# Substitutions in a nanobody directed at a bacterial FtrD-like domain

The target is a bacterial membrane iron-sulfur containing protein with an FtrD-like domain, and the sequence used may represent a single domain.

Target sequence: MLFLILIPLSAISAQKKESKETVGKSDVISYPVSDFKDGKAKFYAYESNGVKIKYFILKSSDGVIRAAFDACDVCFKHKQGYYQEGDQMVCRRCGQKFPSSKVNEVKGGCNPAPLNRKIEGNKVIINKSDILEGEFYFSQ

Starting nanobody sequence: QVQLVESGGALVQPGGSLRLSCAASGFTVRSYNMRWYRQAPGKEREWVAGMKKNSDLTSYEDSVKGRFTISRDDARNTVYLQMNSLKPEDTAVYYCNVIIGTDYWGQGTQVTVSS

Computed backbone of the complex, before any changes:
């Protein structure tokens, strides 16, 4: 008599990961450019006035460091954000896929909402004032 | 200089309505995300509603959704909060807010919902 119940173990867990970055200056948040060399999106949160503002940074396949909020104009109310699938960012709500090279290039609709950034030497610089403009998407 | 002046707060009965105004100067309200907050006695200031810059996109805290409406009059450089079906739990000082490098707040307007 065999009573073996095969339980399939799905190894692939949630792709979205949130991490907290250490703040360097009162006006900006910086990250080493080397954090993004593998092309994987890294997810961050900034808390202000009781609101957790979520965003991500990646190096797209064209070699450009890109940043966006973990939200869009259409689906933000569902609070689900994005995950990365290969070279694409995928909205968890509507399933629409956006090439990573279009992050910061296209806005509106379900495109990830752009977040300004600049590169200074080996650091990615994001102004806290630009992060705070994203509060609109997360104030629920 | 950036200034926000709230008005329209009053004492009203439960189920009543009020319209709050936020007159802005020193910037164009359409060009920035505009927000309403409130603070009840003994509680922290909490977000109530927001309107995205350069659009009609709005969002609301769950307890006010369907009862409150944020709007913007570009010609008057003014933001409004229409409050319907008011409840005692809505009693608070209401603040208008904008971020231009840093947070700017008005002095607030008192809303009291009581029998």
């Amino acid at each position: 008599m065999l009573f073996l119940i095969l339980i399939p173990l799905s190894a692939i867990s949630a792709q979205k990961k949130e991490s907290k970055e250490t703040v360097g200056k009162s006006d900006v948040i910086s990250y080493p450019v080397s954090d993004f060399k593998d092309g994987k999106a890294k997810f961050y949160a900034y808390e202000s006035n009781g609101v957790k503002i979520k965003y991500f940074i990646l190096k797209s396949s064209d070699g450009v460091i890109r940043a966006a909020f973990d939200a869009c104009d259409v689906c933000f109310k569902h609070k689900q954000g994005y995950y990365q699938e290969g070279d694409q960012m995928v909205c968890r709500r509507c399933g629409q896929k956006f090439p990573s090279s279009k992050v910061n290039e296209v806005k509106g609709g379900c495109n990830p909402a752009p977040l300004n950034r600049k590169i200074e030497g080996n650091k990615v610089i994001i102004n806290k004032s630009d992060i705070l403009e994203g509060e609109f998407y997360f104030s629920q | 200089q950036v200034q926000l002046v709230e008005s329209g707060g009053a004492l009203v009965q439960p189920g009543g309505s009020l319209r709050l105004s936020c007159a802005a100067s020193g910037f164009t309200v359409r060009s920035y995300n505009m927000r309403w907050y409130r603070q009840a006695p003994g509680k922290e200031r909490e977000w109530v509603a927001g309107m995205k810059k350069n659009s009609d996109l709005t969002s609301y805290e769950d307890s006010v959704k369907g009862r409150f409406t944020i709007s913007r009059d570009d010609a008057r450089n003014t933001v409004y909060l229409q409050m319907n079906s008011l409840k005692p739990e809505d009693t608070a000082v209401y603040y208008c807010n904008v971020i231009i490098g840093t947070d700017y707040w008005g002095q607030g307007t008192q809303v009291t919902v009581s029998s």

The target site combines helical residues (Phe76, Lys77, Ser129, Leu132, Glu133, Glu135, Phe136, Tyr137), strand residues (Ser48, Val51) and loop residues (Asn49, Asp73, Lys79, Ser139, Gln140). Numbering is sequential along each chain and follows no antibody scheme.

All structures and changes in binding are computed, and none has been checked by experiment. Each design is compared with the parent sequence, the best one up to that point. The starting nanobody has no reliably modelled position on the target.

## The three binding loops

The first design, Arg35→Asp in CDR1, is predicted to be deleterious. It reverses a charge, but neither version docks convincingly, so no contact explains the result.

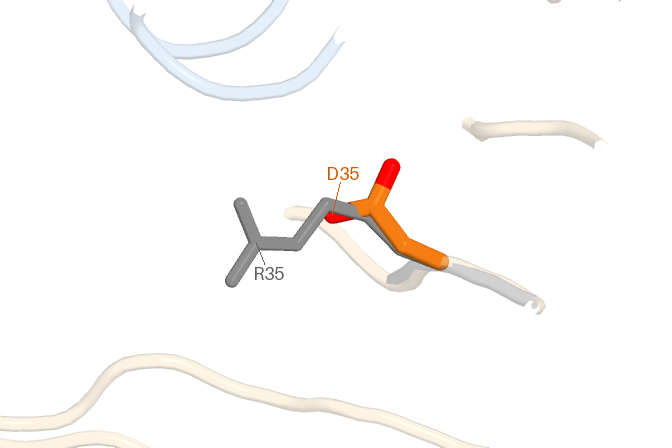
Arg35→Asp, with the parent overlaid on the new pose, the old side chain gray and the new one orange; target residues, elsewhere blue, are too distant to appear. The close-ups each come from a single predicted structure, whose polar contacts are dashed; a bond that most other predictions lack is treated as absent in the text.

Leu57→Thr in CDR2 is inferior by the score. A hydrophobic side chain becomes smaller and more polar, and the binding mode remains unresolved.

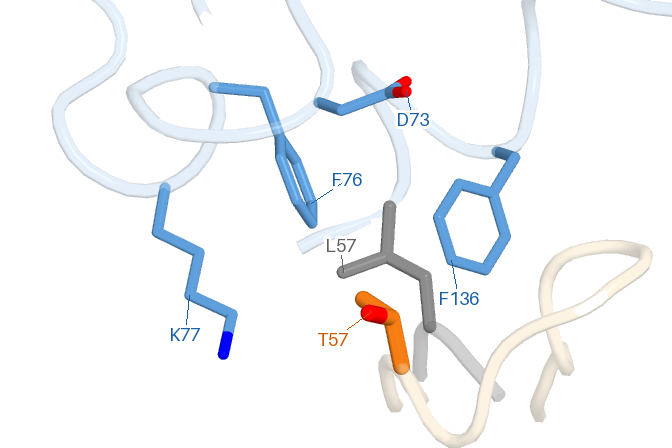
Leu57→Thr with target Asp73, Phe76, Lys77 and Phe136.

Gly101→Asp in CDR3 is predicted to be neutral and is not retained. Replacing a flexible glycine with an acidic residue produces no dependable placement.

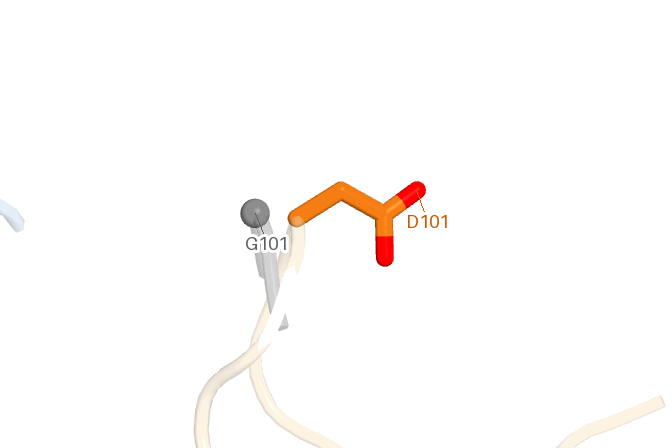
Gly101→Asp, with the parent overlaid on the new pose and no target residue near enough to draw.

Lys52→Glu in CDR2 gives a predicted loss. Both complexes are uncertain, so the cost of this charge reversal cannot be traced to a target residue.

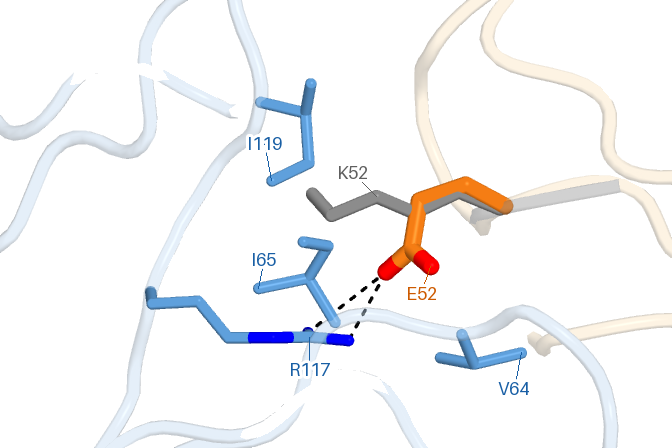
Lys52→Glu, with the parent overlaid on the new pose, beside target Val64, Ile65, Arg117 and Ile119.

Lys53→Arg in CDR2 is predicted to be tolerated, without a gain. The positive charge is conserved and docking is still undefined, leaving the starting nanobody as the parent sequence.

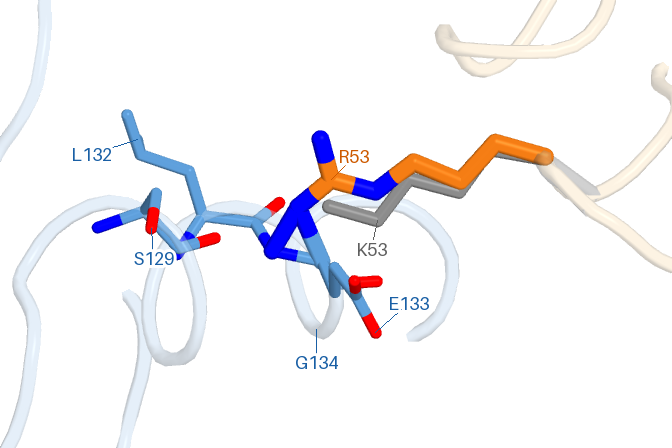
Lys53→Arg, with the parent overlaid on the new pose, beside target Ser129, Leu132 and Glu133.

Ser59→Asn in CDR2 is predicted to be strongly beneficial and enters the parent sequence. The nanobody now adopts a well-defined pose, with Asn59 resting against target Phe76 and Phe136 and hydrogen bonding to the target backbone at Phe136 and Ser139. Asparagine reaches farther than serine, and its flat amide can lie against aromatic residues while bonding to the main chain. That combination plausibly anchors the loop.

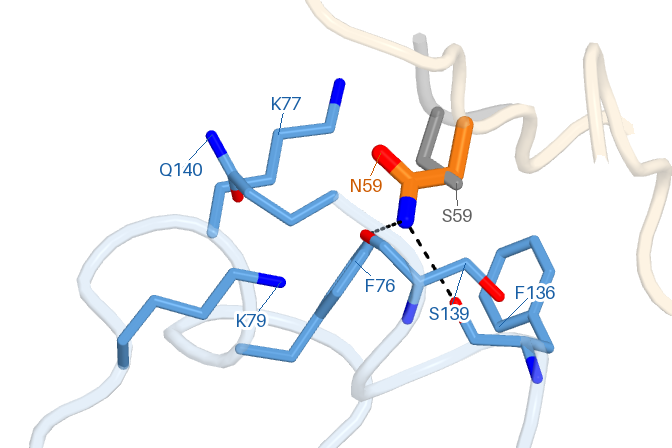
Ser59→Asn with target Phe76, Lys77, Lys79, Phe136, Ser139 and Gln140.

## CDR1 and CDR2 around target Glu133 and Phe136

Asn33→His in CDR1 brings a large predicted loss. Asn33 hydrogen bonds to the backbone of target Glu133, whereas the histidine design can no longer be placed reliably. The bulkier ring may be unable to reproduce the geometry of the amide.

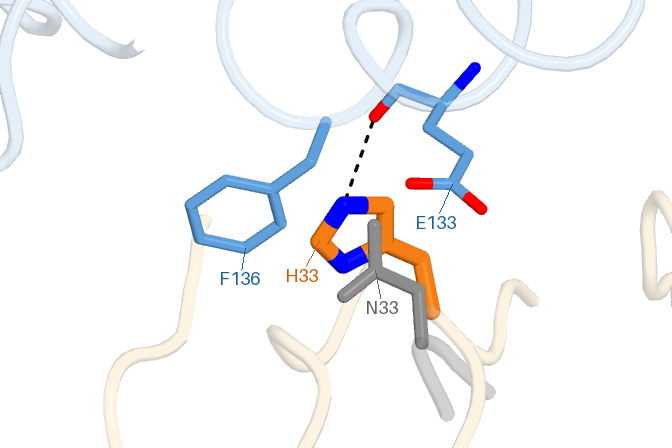
Asn33→His with target Glu133 and Phe136.

Asn59→His is predicted to be severely damaging. The defined pose, in which asparagine touches both target phenylalanines and bonds to the backbone, disappears. Histidine is also planar and can form hydrogen bonds, which suggests that precise size and donor position matter here.

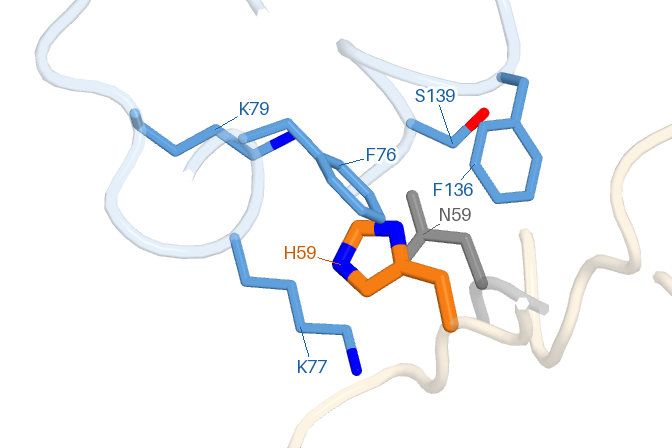
Asn59→His with target Phe76, Lys77, Lys79, Phe136 and Ser139.

The Leu57→Val design is far inferior by the score. Leucine lies against target Asp73 and Phe136, while valine yields no trustworthy complex. Being shorter and branched next to the backbone, valine probably cannot cover the same surface.

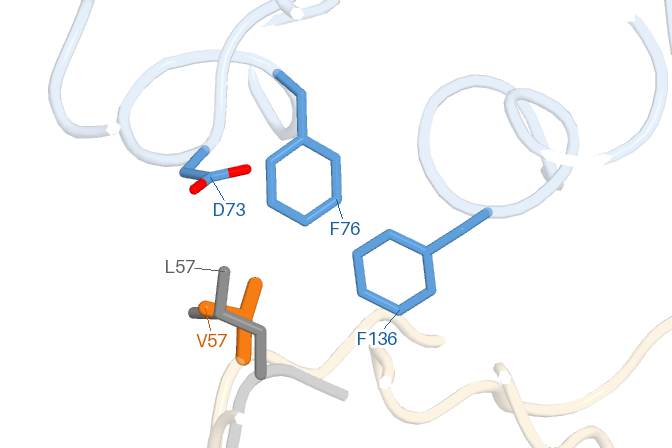
Leu57→Val with target Asp73, Phe76 and Phe136.

Lys52→Arg is predicted to destabilize the complex greatly. Lysine contacts target Asp73, Phe136 and Tyr137, but with arginine the placement becomes uncertain. Positive charge alone appears insufficient, and the slender lysine chain may fit beside the aromatic rings where a broad guanidinium group does not.

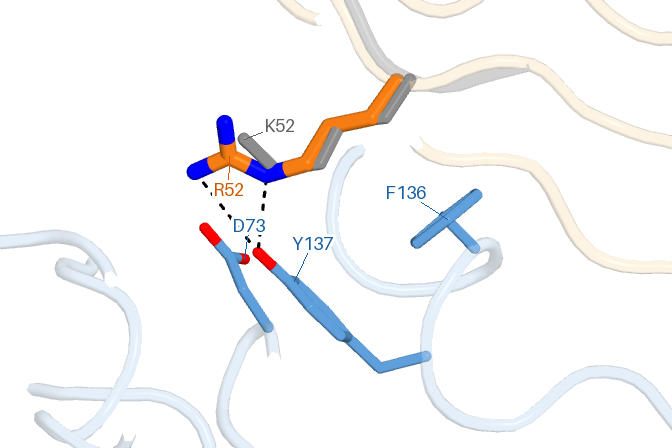
Lys52→Arg with target Asp73, Phe136 and Tyr137.

Leu57→Phe is predicted to be highly deleterious. No stable arrangement replaces the one in which leucine meets target Asp73 and Phe136. Hydrophobic character is preserved, so the larger, rigid ring is the likely difficulty.

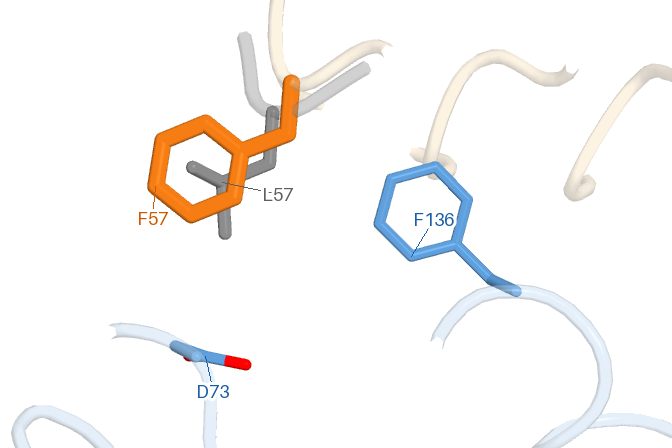
Leu57→Phe with target Asp73 and Phe136.

With Leu57→Gln, the predicted loss is again large, and the binding mode is undefined. Glutamine has adequate reach, but would bring a polar amide to the surface that leucine covers on target Phe136. Together, the four replacements at binder position 57 suggest a need for both the shape and the nonpolar character of leucine. The parent sequence still carries only Ser59→Asn.

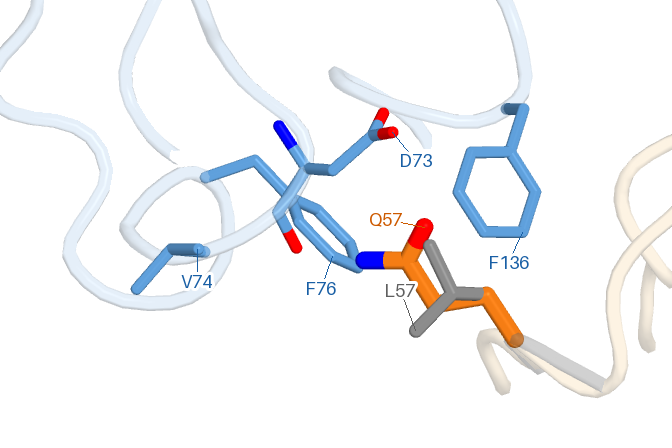
Leu57→Gln, overlaid on the parent pose, with target Asp73, Val74, Phe76 and Phe136.

## The target helix at Glu135 and neighbouring residues

Asp103→Arg in CDR3 is predicted to be advantageous and is carried forward. Aspartate has no persistent partner on the target, whereas arginine forms a salt bridge with target Glu135. A long cationic side chain probably suits this acidic surface better than a short anionic one.

Other contacts shift as well. Binder Arg35 gains a salt bridge with target Glu133, and binder Asn33 moves its hydrogen bond from the backbone of that glutamate to its side chain. Binder Asp62 forms a main-chain hydrogen bond with target Gln140. Packing is lost between binder Trp47 and target Gln140, and between binder Lys52 and target Tyr137.

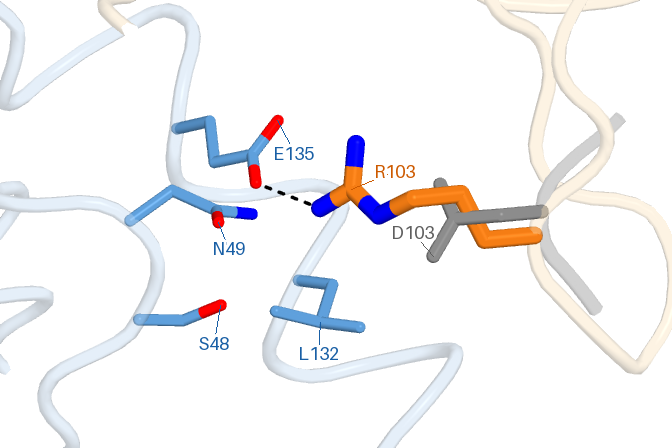
Asp103→Arg with target Ser48, Asn49, Leu132 and Glu135.

Asn59→Lys is markedly inferior by the score. Lysine still touches target Phe76 and Phe136, but bonds to the target backbone at Tyr137 and Ser139 instead of Phe136. Binder Asn33 regains its bond to the target Glu133 backbone, and binder Trp47 returns to target Gln140. These contacts do not readily explain so large a loss, although the missing Phe136 bond or an added charge near target Lys79 could contribute.

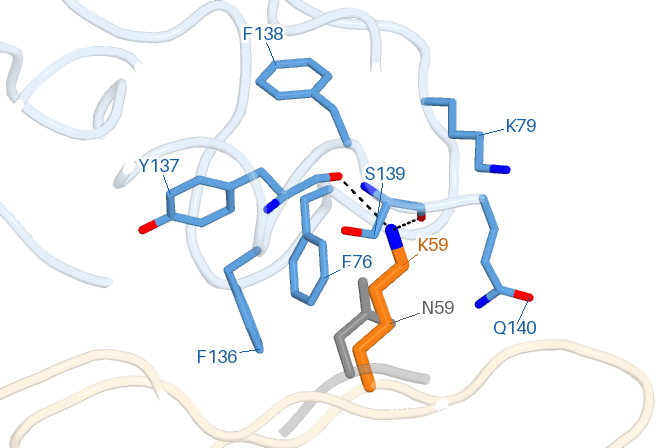
Asn59→Lys with target Phe76, Lys79, Phe136, Tyr137 and Ser139.

Asn59→Trp is predicted to be very damaging. The packing and backbone bond of asparagine give way to an unresolved complex, perhaps because the indole is too large. Serine, histidine, lysine and tryptophan all fall well short at this position, consistent with a close fit for a compact, neutral amide.

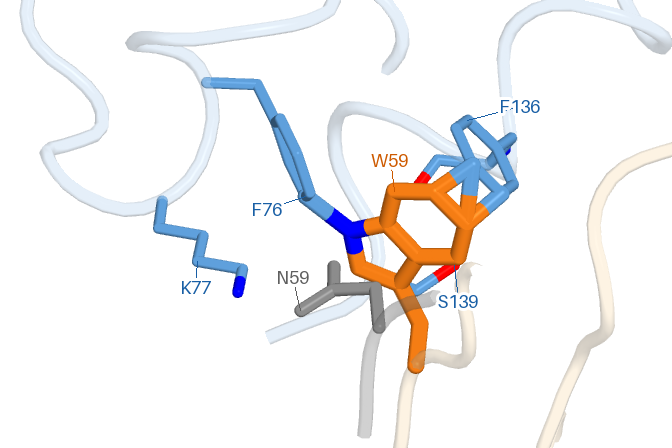
Asn59→Trp with target Phe76, Lys77, Phe136 and Ser139.

Arg35→Ile in CDR1 is predicted to stabilize the complex and joins the parent sequence. Salt bridges to target Glu133 and Glu135 are exchanged for packing against Glu135. Binder Trp47 gains contact with target Val51 and a hydrogen bond to the target Glu135 backbone, while binder Asn33 switches from the side chain of target Glu133 back to its backbone.

With binder Arg103 already paired to target Glu135, a second arginine may be dispensable, and a compact nonpolar residue may let the helix settle against the framework. The earlier aspartate is also small, but would bring negative charge toward the glutamates, although it was assessed before any pose was defined.

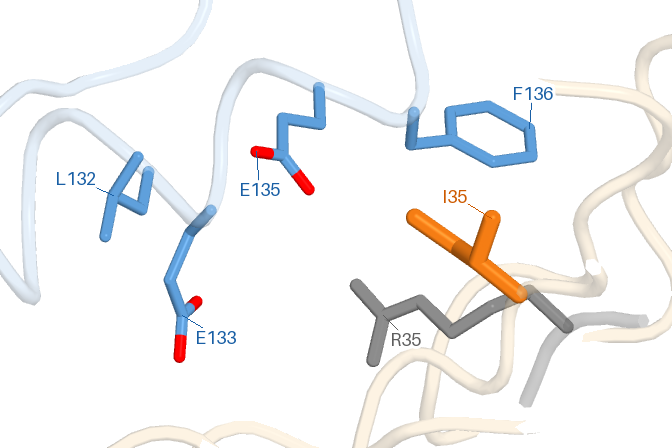
Arg35→Ile with target Leu132, Glu133, Glu135 and Phe136.

## CDR3 near target Val23 and Ser48

Thr102→Asn is predicted to be neutral and is not adopted. Threonine makes no lasting target contact and asparagine only grazes target Val23, as expected of a peripheral position.

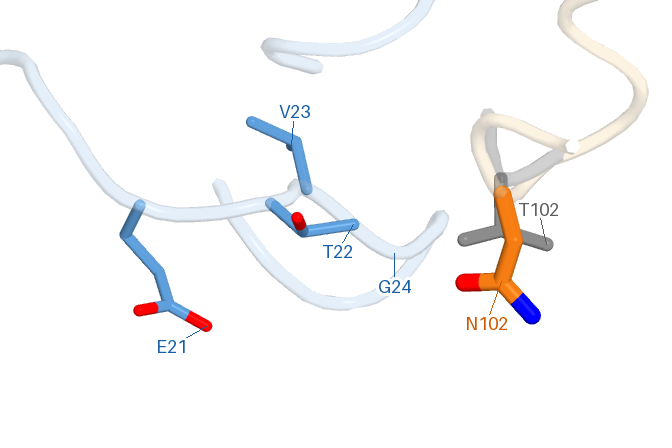
Thr102→Asn with target Glu21, Thr22, Val23 and Gly24.

Arg103→Lys results in a predicted loss, so arginine stays. Lysine keeps the salt bridge with target Glu135, trades a hydrogen bond with target Ser48 for one with Asn49, and touches target Leu132. However, binder Ile35 loses its packing against target Glu135, and binder Trp47 loses its bond to that residue's backbone. The guanidinium group may therefore help hold the glutamate where these neighbours can engage it.

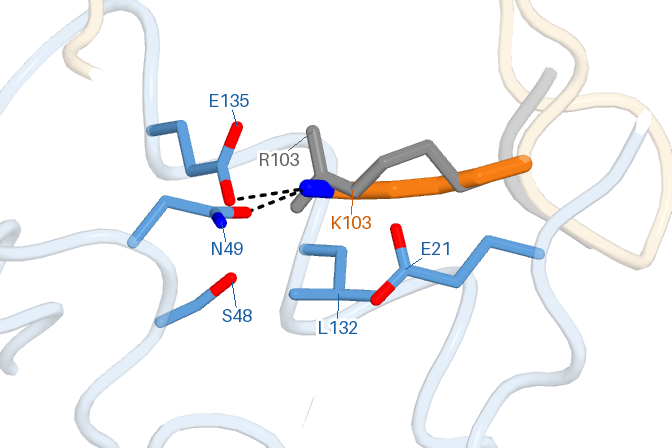
Arg103→Lys with target Glu21, Ser48, Asn49, Leu132 and Glu135.

## The assembled interface

The best design is Arg35→Ile + Ser59→Asn + Asp103→Arg. It is far superior to the starting nanobody by the score, and its interface is modelled with confidence.

Final sequence: QVQLVESGGALVQPGGSLRLSCAASGFTVRSYNMIWYRQAPGKEREWVAGMKKNSDLTNYEDSVKGRFTISRDDARNTVYLQMNSLKPEDTAVYYCNVIIGTRYWGQGTQVTVSS

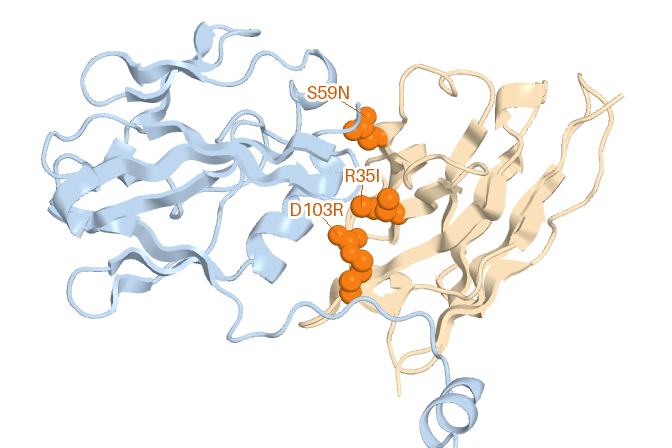
The final complex, with the target pale blue, the binder pale orange and the side chains of Ile35, Asn59 and Arg103 as orange spheres.

The predictions favor a closely fitted CDR2 over target Phe76 and Phe136. Binder position 59 calls for a compact amide that bonds to the backbone, and position 57 for the aliphatic shape of leucine. Position 52 calls for lysine, which in the final model lies against target Phe136 and forms a salt bridge with target Asp73.

Along the acidic helix, the preferred binder residues are a small hydrogen-bonding Asn33, a nonpolar Ile35 and an Arg103 that links target Glu135 and Ser48. Binder Lys53 pairs with target Glu133, and binder Ile99 covers target Ser129 and Leu132. The framework adds contacts through Tyr37, Trp47, Trp105 and residues 60 to 62, although no substitution tests their importance.

The predictions argue against enlarging binder residues 33 or 59, altering the shape or polarity of Leu57, and placing acidic residues at 35, 52 or 103. Even exchanges between lysine and arginine are disfavored at 52 and 103. This target appears to reward side-chain fit over additional salt bridges.